Side-chain swaps in a minibinder against Pantoea phospholipase D

Target, phospholipase D from Pantoea (possibly one domain of the enzyme): MMKKYIFAFILLLLNQPGVYAEVSISAGFSPGGTAQARVLQTINSAQLTADIAAYEFTSWPVADALAAAAYRGVAVRLVADAGANRQAWLPAHQLACAGIPVRLSSRYRIMHNKFIVTGNNLVETGSFNFTAAAANRNAENVVVINGDRAVTDEYQTEFNRLWDESVPLPCDRK

Starting binder, a 63-residue minibinder: MSEILKKFSKRLEAGDDIDKLRKEVAEYIEKNPEDDANEELKHFLKYLNAKYEEQQKKKGKKQ

Modelled complex:
């Protein structure tokens, strides 16, 4: 192209409304069902990896969503507080028996996290323990951060730190 | 855990009869169909039923 058209073309590209990655942030609350809906949508939208840090984990809708993600080929991991997830009938133990890597954290008085970080740049966090009470009886909030690579990397790093220091939970059933 | 599941799980940990406990959990679910605890109670019942079957197999092997 002639030099004047090259300059005009470059100037036109610089003056275009930017094509940039949009960060979207959404919230959910209990009561009203939107906190659980955000949690489940985060898991159902997960690609590549889904890493969950949990205090109390007694929600079967959330456990079933994690199992479904694993069935789709998402690499799912769970780190859960050891004290809050002791009983063998709770979801963490059943997920381990379904072949999902589960680790138990006992280094802290309470490992009080309740967040999800995914390989496709989703972070879900807030007050929502993965429990029926958090969905139906408690006042809760969650935030989903979509597409913020810096924040996603921070949550991924924190999950990996918790994971590396936690003890694997085997399936005790054959 | 819901308060009702906490009550049932404490009985299991205290060594209550599993056959009695599983029947009481099943009855609670039937009588309280709109209780939001029922999803976790159904899974607890599934666990209790599996434990009960294990106990029956051990009794049969000892005979």
């Amino acid at each position: 192209m002639m030099k004047k058209y090259i300059f005009a073309f470059i100037l036109l590209l610089l003056n275009q409304p930017g094509v940039y990655a949009e960060v979207s942030i959404s919230a959910g609350f209990s009561p009203g069902g939107t906190a659980q809906a955000r949690v489940l949508q985060t898991i159902n939208s997960a690609q590549l990896t889904a890493d969950i840090a949990a205090y109390e984990f007694t929600s079967w809708p959330v456990a079933d969503a994690l199992a479904a993600a694993a069935y789709r080929g998402v690499a799912v991991r769970l780190v859960a507080d050891a004290g809050a997830n002791r009983q063998a009938w709770l979801p963490a133990h059943q997920l381990a028996c379904a072949g999902i890597p589960v680790r138990l954290s006992s280094r802290y008085r309470i490992m009080h996290n309740k967040f999800i970080v995914t390989g496709n740049n989703l972070v879900e966090t807030g007050s929502f323990n993965f429990t029926a009470a958090a969905a139906n009886r408690n006042a809760e909030n969650v935030v989903v951060i979509n597409g913020d690579r810096a924040v996603t990397d921070e949550y991924q790093t924190e999950f990996n730190r918790l994971w590396d220091e936690s003890v694997p939970l085997p399936c005790d059933r054959k | 855990m819901s308060e009702i599941l906490k009550k049932f799980s404490k009985r299991l940990e205290a060594g209550d009869d599993i056959d009695k406990l599983r029947k009481e959990v099943a009855e609670y679910i039937e009588k309280n169909p709109e209780d939001d605890a029922n999803e976790e109670l159904k899974h607890f019942l599934k666990y209790l039923n599996a434990k009960y079957e294990e106990q029956q197999k051990k009794k049969g092997k000892k005979q």

The site comprised the target's helical residues W60, P61, D64, R86, A132, A133, N136 and R137, along with loop residues T58, Q87 to L90 and D172 to K174. The binder faced it with helices 1 and 3, its N-terminus and the loop preceding helix 3. All structures and binding effects reported here were computed, and none was measured. Each mutant was built on the best design so far, the incumbent, and compared with it. Swaps always name binder residues.

The first mutant carried L12→F in helix 1, where the leucine lay against target W89. Applied to the starting design, the swap was predicted to favor binding strongly, and the mutant became the incumbent. F12 kept the same partner. Its broad, flat ring probably covered the tryptophan's indole better than a branched aliphatic chain could.

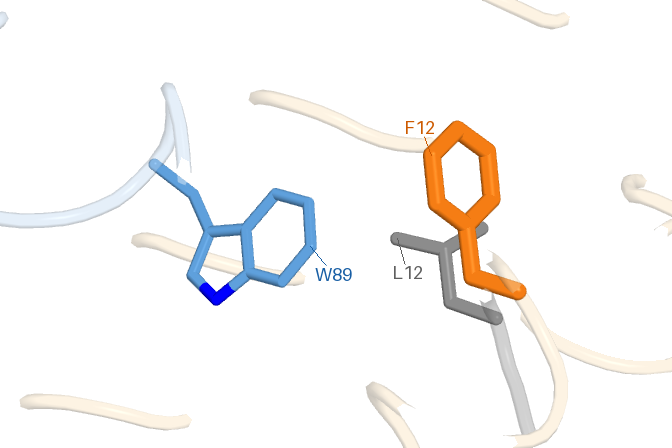
L12→F beside target W89, with the old side chain in gray, the new one in orange and target residues in blue. In every panel, a dashed line is a polar contact in that particular model; a bond that most other predictions lack is treated as absent in the text.

In E13→Q/E54→Y, the helix 1 glutamate had formed a salt bridge with target R86 and rested on W89, while E54 in helix 3 only grazed target K174. The pair hurt predicted binding badly and was dropped. No reliable bound structure emerged. Glutamine keeps the shape of glutamate without its charge, so a lost bridge to R86 was a plausible cause, although the tyrosine could also have contributed.

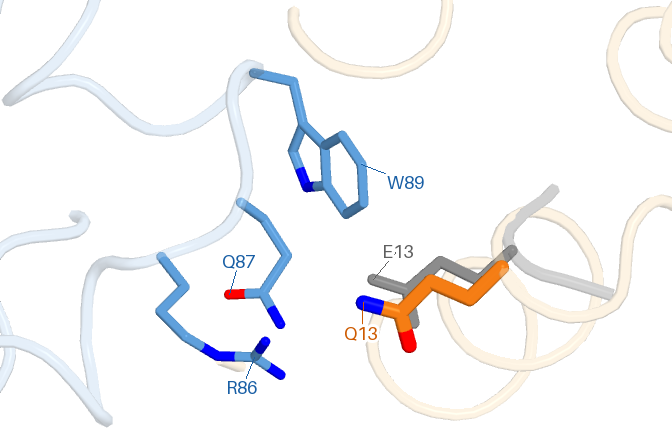
E13→Q with target R86, Q87 and W89.

M1→R/E54→N replaced the N-terminal methionine, which touched target L90, and the same peripheral glutamate. It yielded a binder predicted to grip the target less firmly than the incumbent did. R1 formed a salt bridge with target E56, N54 found no lasting partner, and binder E13 and E40 gained hydrogen bonds to target Q87 and T58. These polar gains may not have repaid the loss of a nonpolar contact with L90.

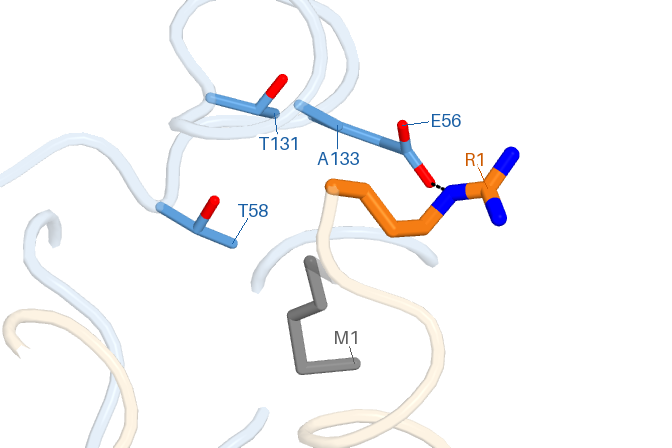
M1→R with target E56, T58, T131 and A133, the old binder laid onto the new pose.

The same methionine by L90 and glutamate near K174 were modified through M1→H/E54→K, and predicted affinity fell. H1 lay against target E56, T58 and L90, and K54 brushed target R173. Binder E40 gained a hydrogen bond to target T58, while binder D36 lost one to target N136. Since L90 was still contacted here, the shared loss of E54's negative charge near basic target residues offered another explanation for both mutants.

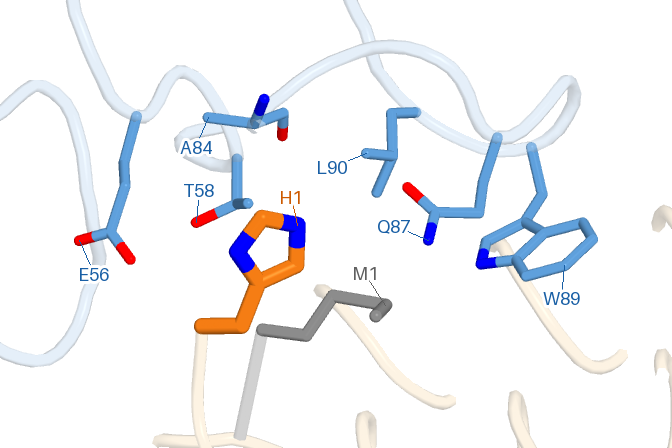
M1→H with target E56, T58, Q87, W89 and L90.

F12→L/D36→G restored the leucine beside W89 and removed a loop aspartate that hydrogen-bonded to target N136 and paired with target R137. Bearing these swaps, the binder was predicted to bind far less strongly, and it could not be placed with confidence. The starting design had docked with L12, which suggested that the glycine added harm of its own, by deleting the carboxylate or loosening the loop.

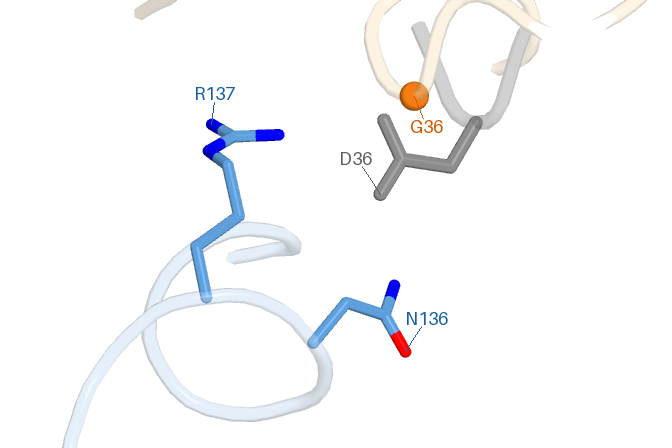
D36→G with target N136 and R137.

D36→Q changed that partner of N136 and R137 alone. Applied to the incumbent, it disfavored binding in the prediction. Q36 still touched N136, but the hydrogen bond and salt bridge were gone. A neutral amide appeared to be a poor substitute for an acid facing arginine.

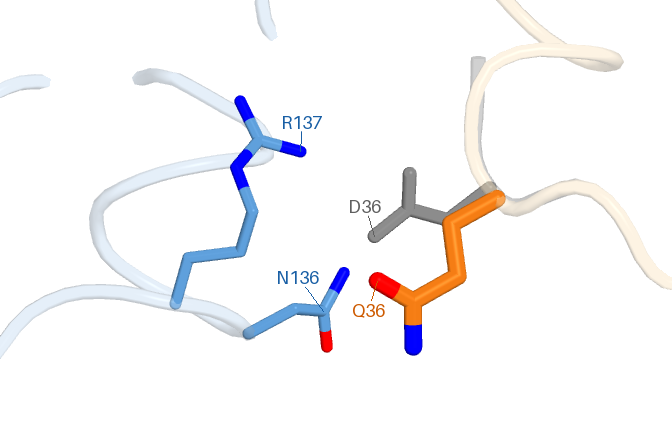
D36→Q with target N136 and R137.

D36→E/Y47→F lengthened the same acid and removed the hydroxyl from a helix 3 tyrosine lying against target A88 and W89. The combination hurt predicted binding. E36 retained both the hydrogen bond and the salt bridge, and F47 retained both neighbors, so the contacts did not explain the decline or show which swap caused it.

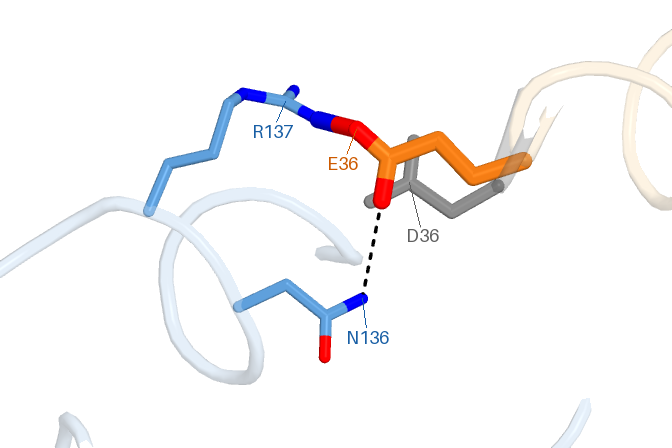
D36→E with target N136 and R137.

S2→E/A50→Y enlarged two small residues, one near the N-terminus and one in helix 3, neither of which had a persistent partner. It yielded a binder predicted to grip more firmly, and this became the incumbent. E2 formed a salt bridge with target R137 and Y50 lay against target R173, although binder D36 lost its hydrogen bond to N136. Acids complement arginine's charge and aromatic rings can lie along its side chain, so either swap could have helped.

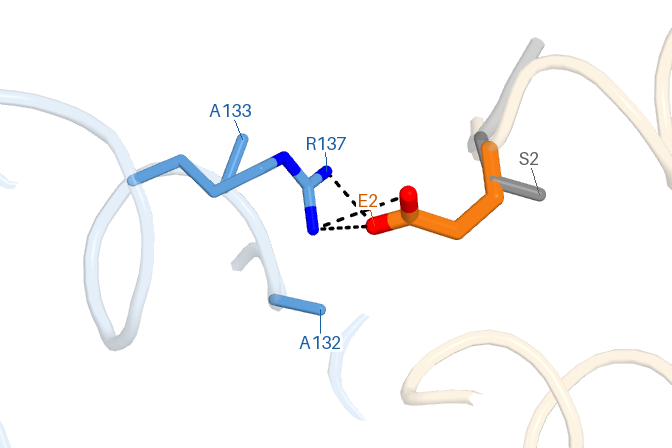
S2→E with target A132, A133 and R137.

Helix 3 was modified through H43→Y/Y50→S, at a histidine resting on target W60 and the tyrosine beside R173. Predicted affinity fell sharply. Y43 still met W60, but S50 no longer engaged the target, and binder E39 lost touch with W60. Hydrogen bonds involving backbone atoms appeared at the binder's N-terminus. The lost R173 contact and a bulkier ring crowding W60 were both possible causes.

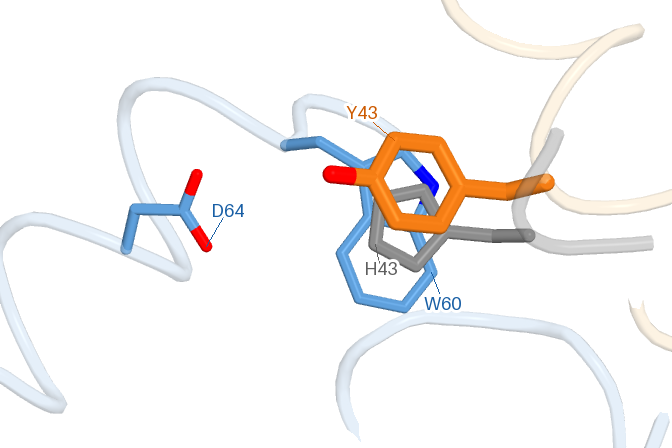
H43→Y with target W60 and D64.

M1→S/Y47→Q altered a methionine now only skimming target T58, Q87 and W89, and the tyrosine against A88 and W89. Bearing these swaps, the binder was expected to bind much less strongly, and no credible complex was obtained. Both swaps put polar groups in place of nonpolar surface near W89. The tyrosine, with its closer contacts, seemed the greater loss, but it was not tested alone.

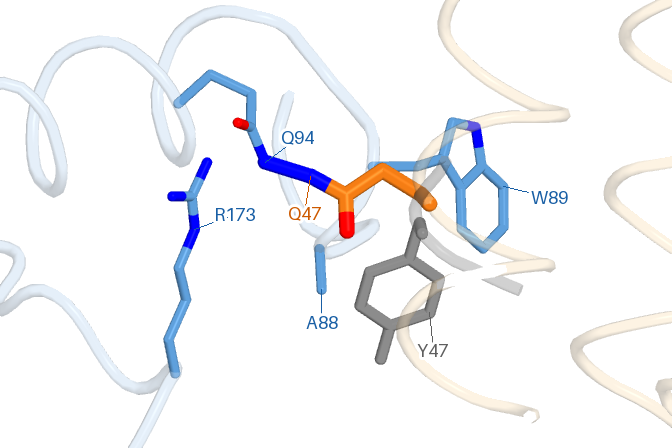
Y47→Q with target A88, W89, Q94 and R173.

E34→D shortened a loop residue that made no regular contact with the target. Applied to the incumbent, it was about binding-neutral in the prediction and was not retained. D34 also stayed clear of the target, as might be expected of a charge-preserving change outside the interface.

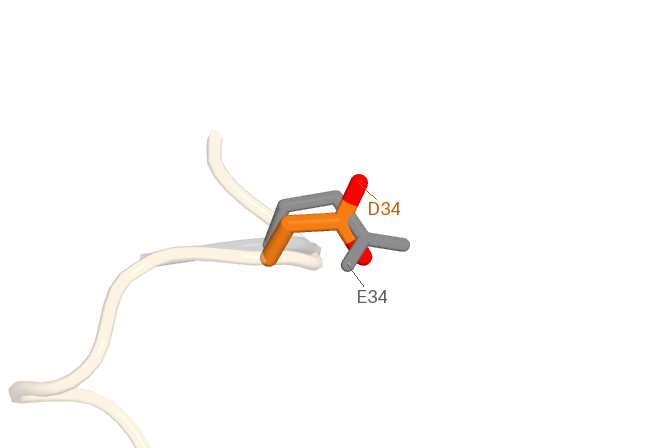
E34→D, with no target residue near enough to be drawn.

S9→W/Y47→M concerned a helix 1 serine touching W89 and, again, the tyrosine against A88 and W89. The pair hurt predicted binding severely, leaving the binder's position uncertain. Tryptophan may have been too large for the serine's space, and flexible methionine may have been unable to reproduce the flat face of tyrosine.

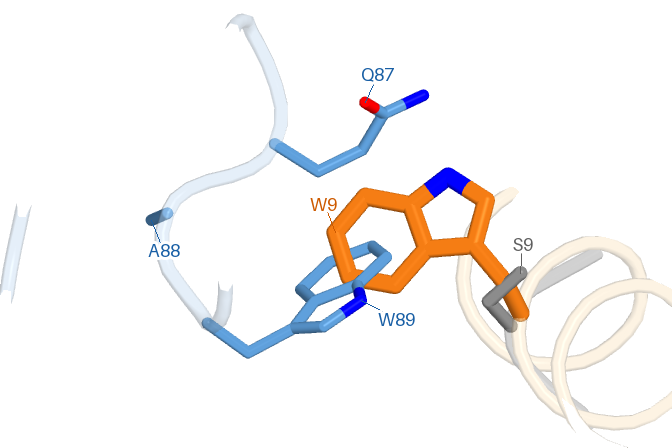
S9→W with target Q87, A88 and W89, the mutant laid onto the earlier design's pose.

E39→T/E40→D changed adjacent helix 3 glutamates. E39 lay on target W60, close to the like charge of target D64, and E40 lightly touched target T58, W60 and A132. The swaps yielded a binder predicted to grip far less firmly. T39 kept the W60 contact and D40 still grazed T58 and W60, so the contacts explained little. Threonine and aspartate both form helices less readily than glutamate, which may have outweighed any relief of repulsion.

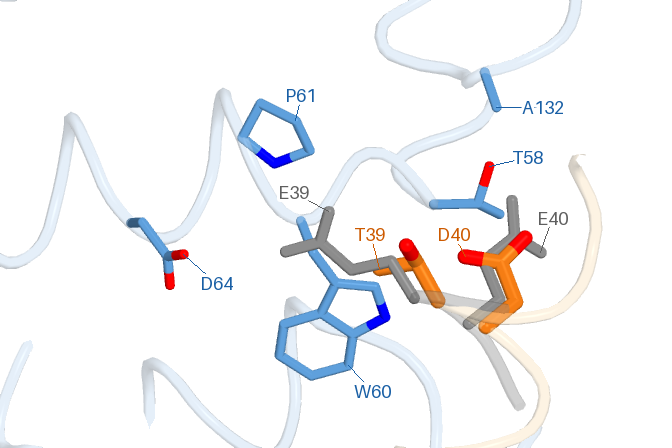
E39→T/E40→D with target T58, W60, P61, D64 and A132.

Through H43→M/Y47→L, the rings facing target W60 and the A88–W89 pair were exchanged for nonaromatic, hydrophobic chains. Predicted affinity dropped steeply, and no dependable pose was found. Hydrophobicity alone apparently did not suffice at one or both positions, perhaps because the tryptophans were better matched by flat rings.

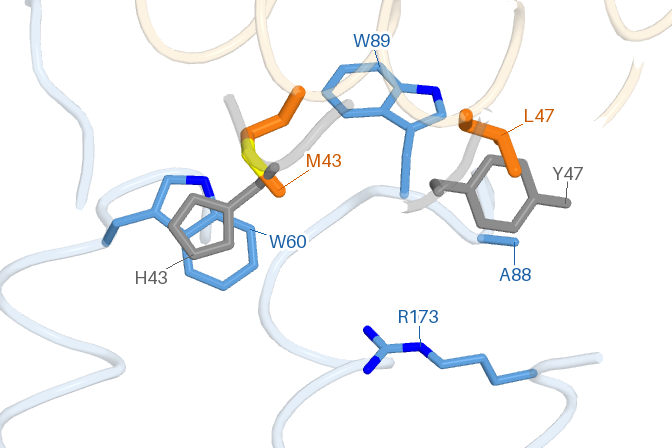
H43→M/Y47→L with target W60, A88, W89 and R173.

L5→V/D36→E altered a helix 1 leucine at the edge of W89 and the loop aspartate, by now only loosely touching N136 and R137. Bearing these swaps, the binder was predicted to bind more strongly and became the incumbent. E36 lay against N136 and formed a salt bridge with R137, while V5 remained marginal. Binder M1 settled against W89, and binder E2 against target A132. The longer acid may have restored reach to R137, and the smaller valine may have made room for M1. Because D36→E had also appeared in a mutant predicted to be weaker, any benefit could have depended on the accompanying residues.

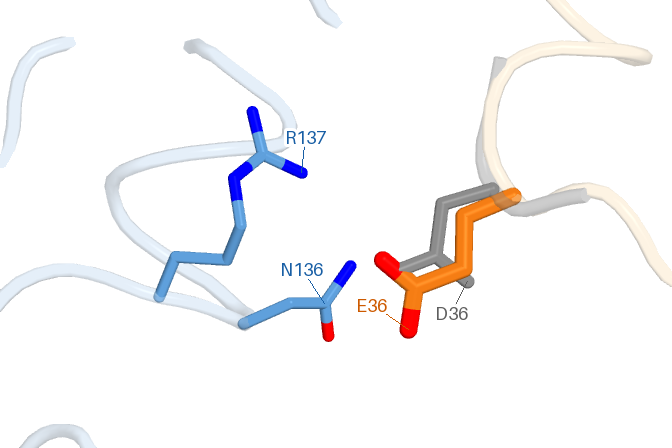
D36→E with target N136 and R137.

F12→M/E36→D replaced the ring on W89 and shortened the acid that met N136 and R137. Applied to the incumbent, it was predicted to disfavor binding. Both new residues kept their predecessors' partners, but binder E2 lost its contact with A132 and binder E13 its contact with W89. The result fitted the earlier preference for phenylalanine at position 12, though the shorter acid could have shared responsibility.

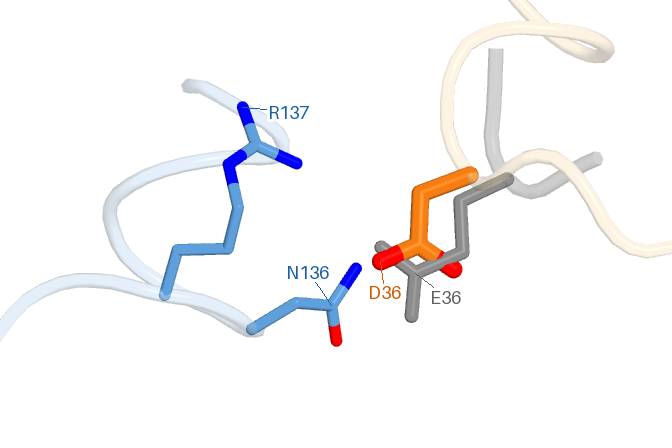
E36→D with target N136 and R137.

E39→Q/E40→L neutralized the glutamate lying on target W60 and P61 near D64, and its neighbor at the fringe of T58, W60 and A132. This hurt predicted binding greatly. Q39 held W60 but not P61, and L40 pressed against T58 and W89. Binder V5 gained contact with W89 while S9 and F12 lost it, suggesting that the leucine had intruded on the tryptophan and displaced better partners. Both swaps suit a helix, so poor helix formation could not account for every loss at these positions.

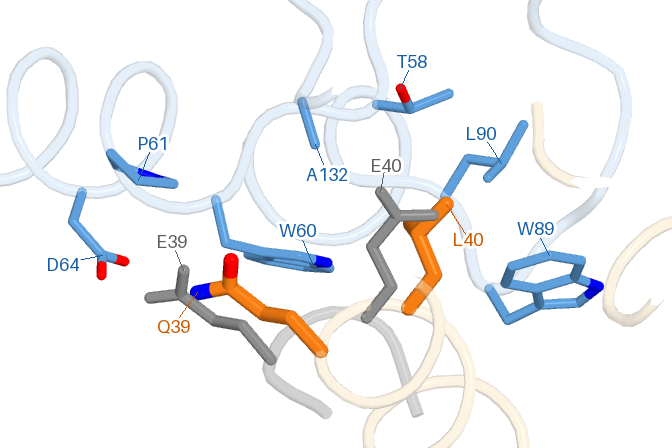
E39→Q/E40→L with target T58, W60, P61, D64, W89, L90 and A132.

F44→D replaced a helix 3 phenylalanine that sat against W89. It yielded a binder predicted to grip far less firmly, with no trustworthy bound arrangement. This single swap removed an aromatic surface and put a charge beside the indole, where shedding its water would probably be costly.

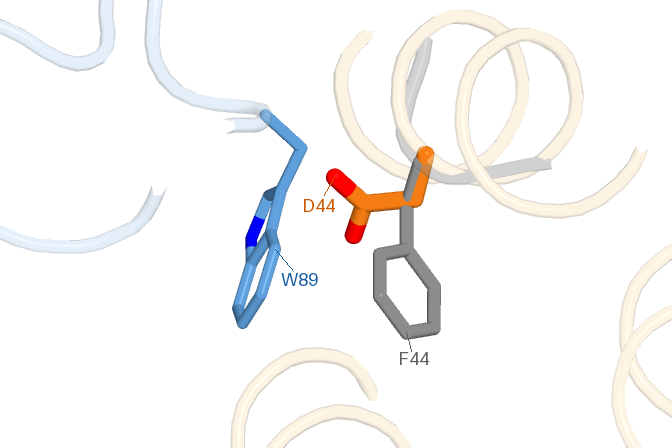
F44→D with target W89, the mutant laid onto the earlier design's pose.

The binder was also modified through E2→K/Y47→H, at the acid contacting target A132 and R137 and the tyrosine against A88 and W89. Predicted affinity fell by a wide margin, and the complex could not be modelled convincingly. Lysine would be expected to repel R137, and histidine offers a smaller, more polar ring than tyrosine. Their effects could not be separated.

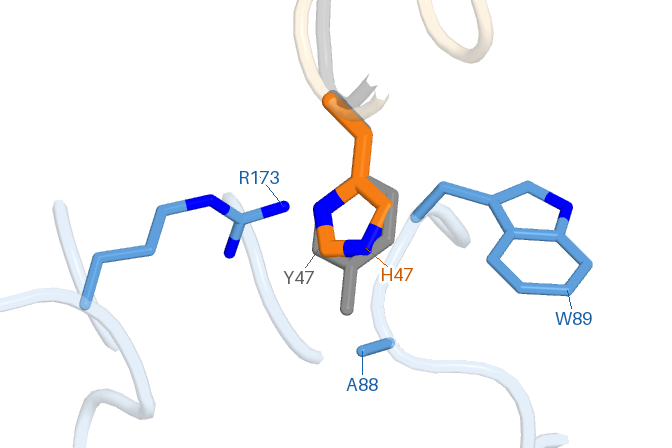
Y47→H with target A88, W89 and R173, the mutant laid onto the earlier design's pose.

The best design overall carried S2→E/L5→V/L12→F/D36→E/A50→Y. It was predicted to bind far better than the starting design, and its interface was modelled with confidence.

Final binder: MEEIVKKFSKRFEAGDDIDKLRKEVAEYIEKNPEDEANEELKHFLKYLNYKYEEQQKKKGKKQ

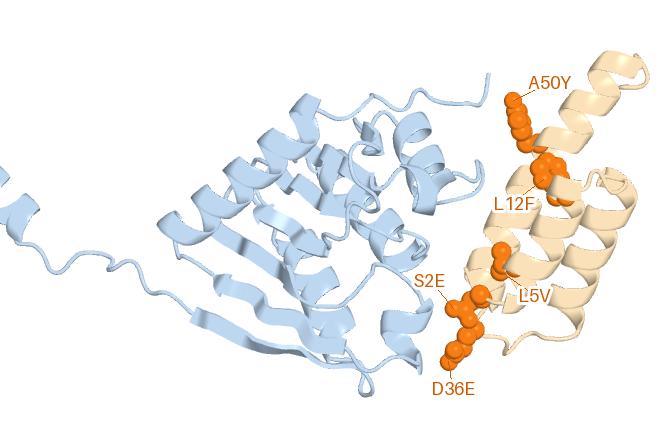
The final complex, with the target in pale blue, the binder in pale orange and side chains that differ from the start as orange spheres.

The predictions favored a binder that surrounded target W89 with the aromatic rings of F12, F44 and Y47, supported by M1, a small S9 and the side chain of E13. Single swaps supported phenylalanine over leucine at position 12 and over aspartate at 44. Every mutant that replaced Y47 fared worse, though each carried a second swap. Around this center, the predictions favored acids facing the target's arginines, with E13 at R86 and E2 and E36 at R137, together with Y50 against R173 and H43 and E39 on W60. Most of these preferences rested on paired swaps and were correspondingly less certain. Changes to avoid, on the same computed evidence, were neutralizing or reversing those acids, exchanging the rings near W89 for polar or aliphatic chains, and adding bulk at positions 9 or 40. Replacing both E39 and E40 was also disfavored, even though E39 sat near the like charge of target D64.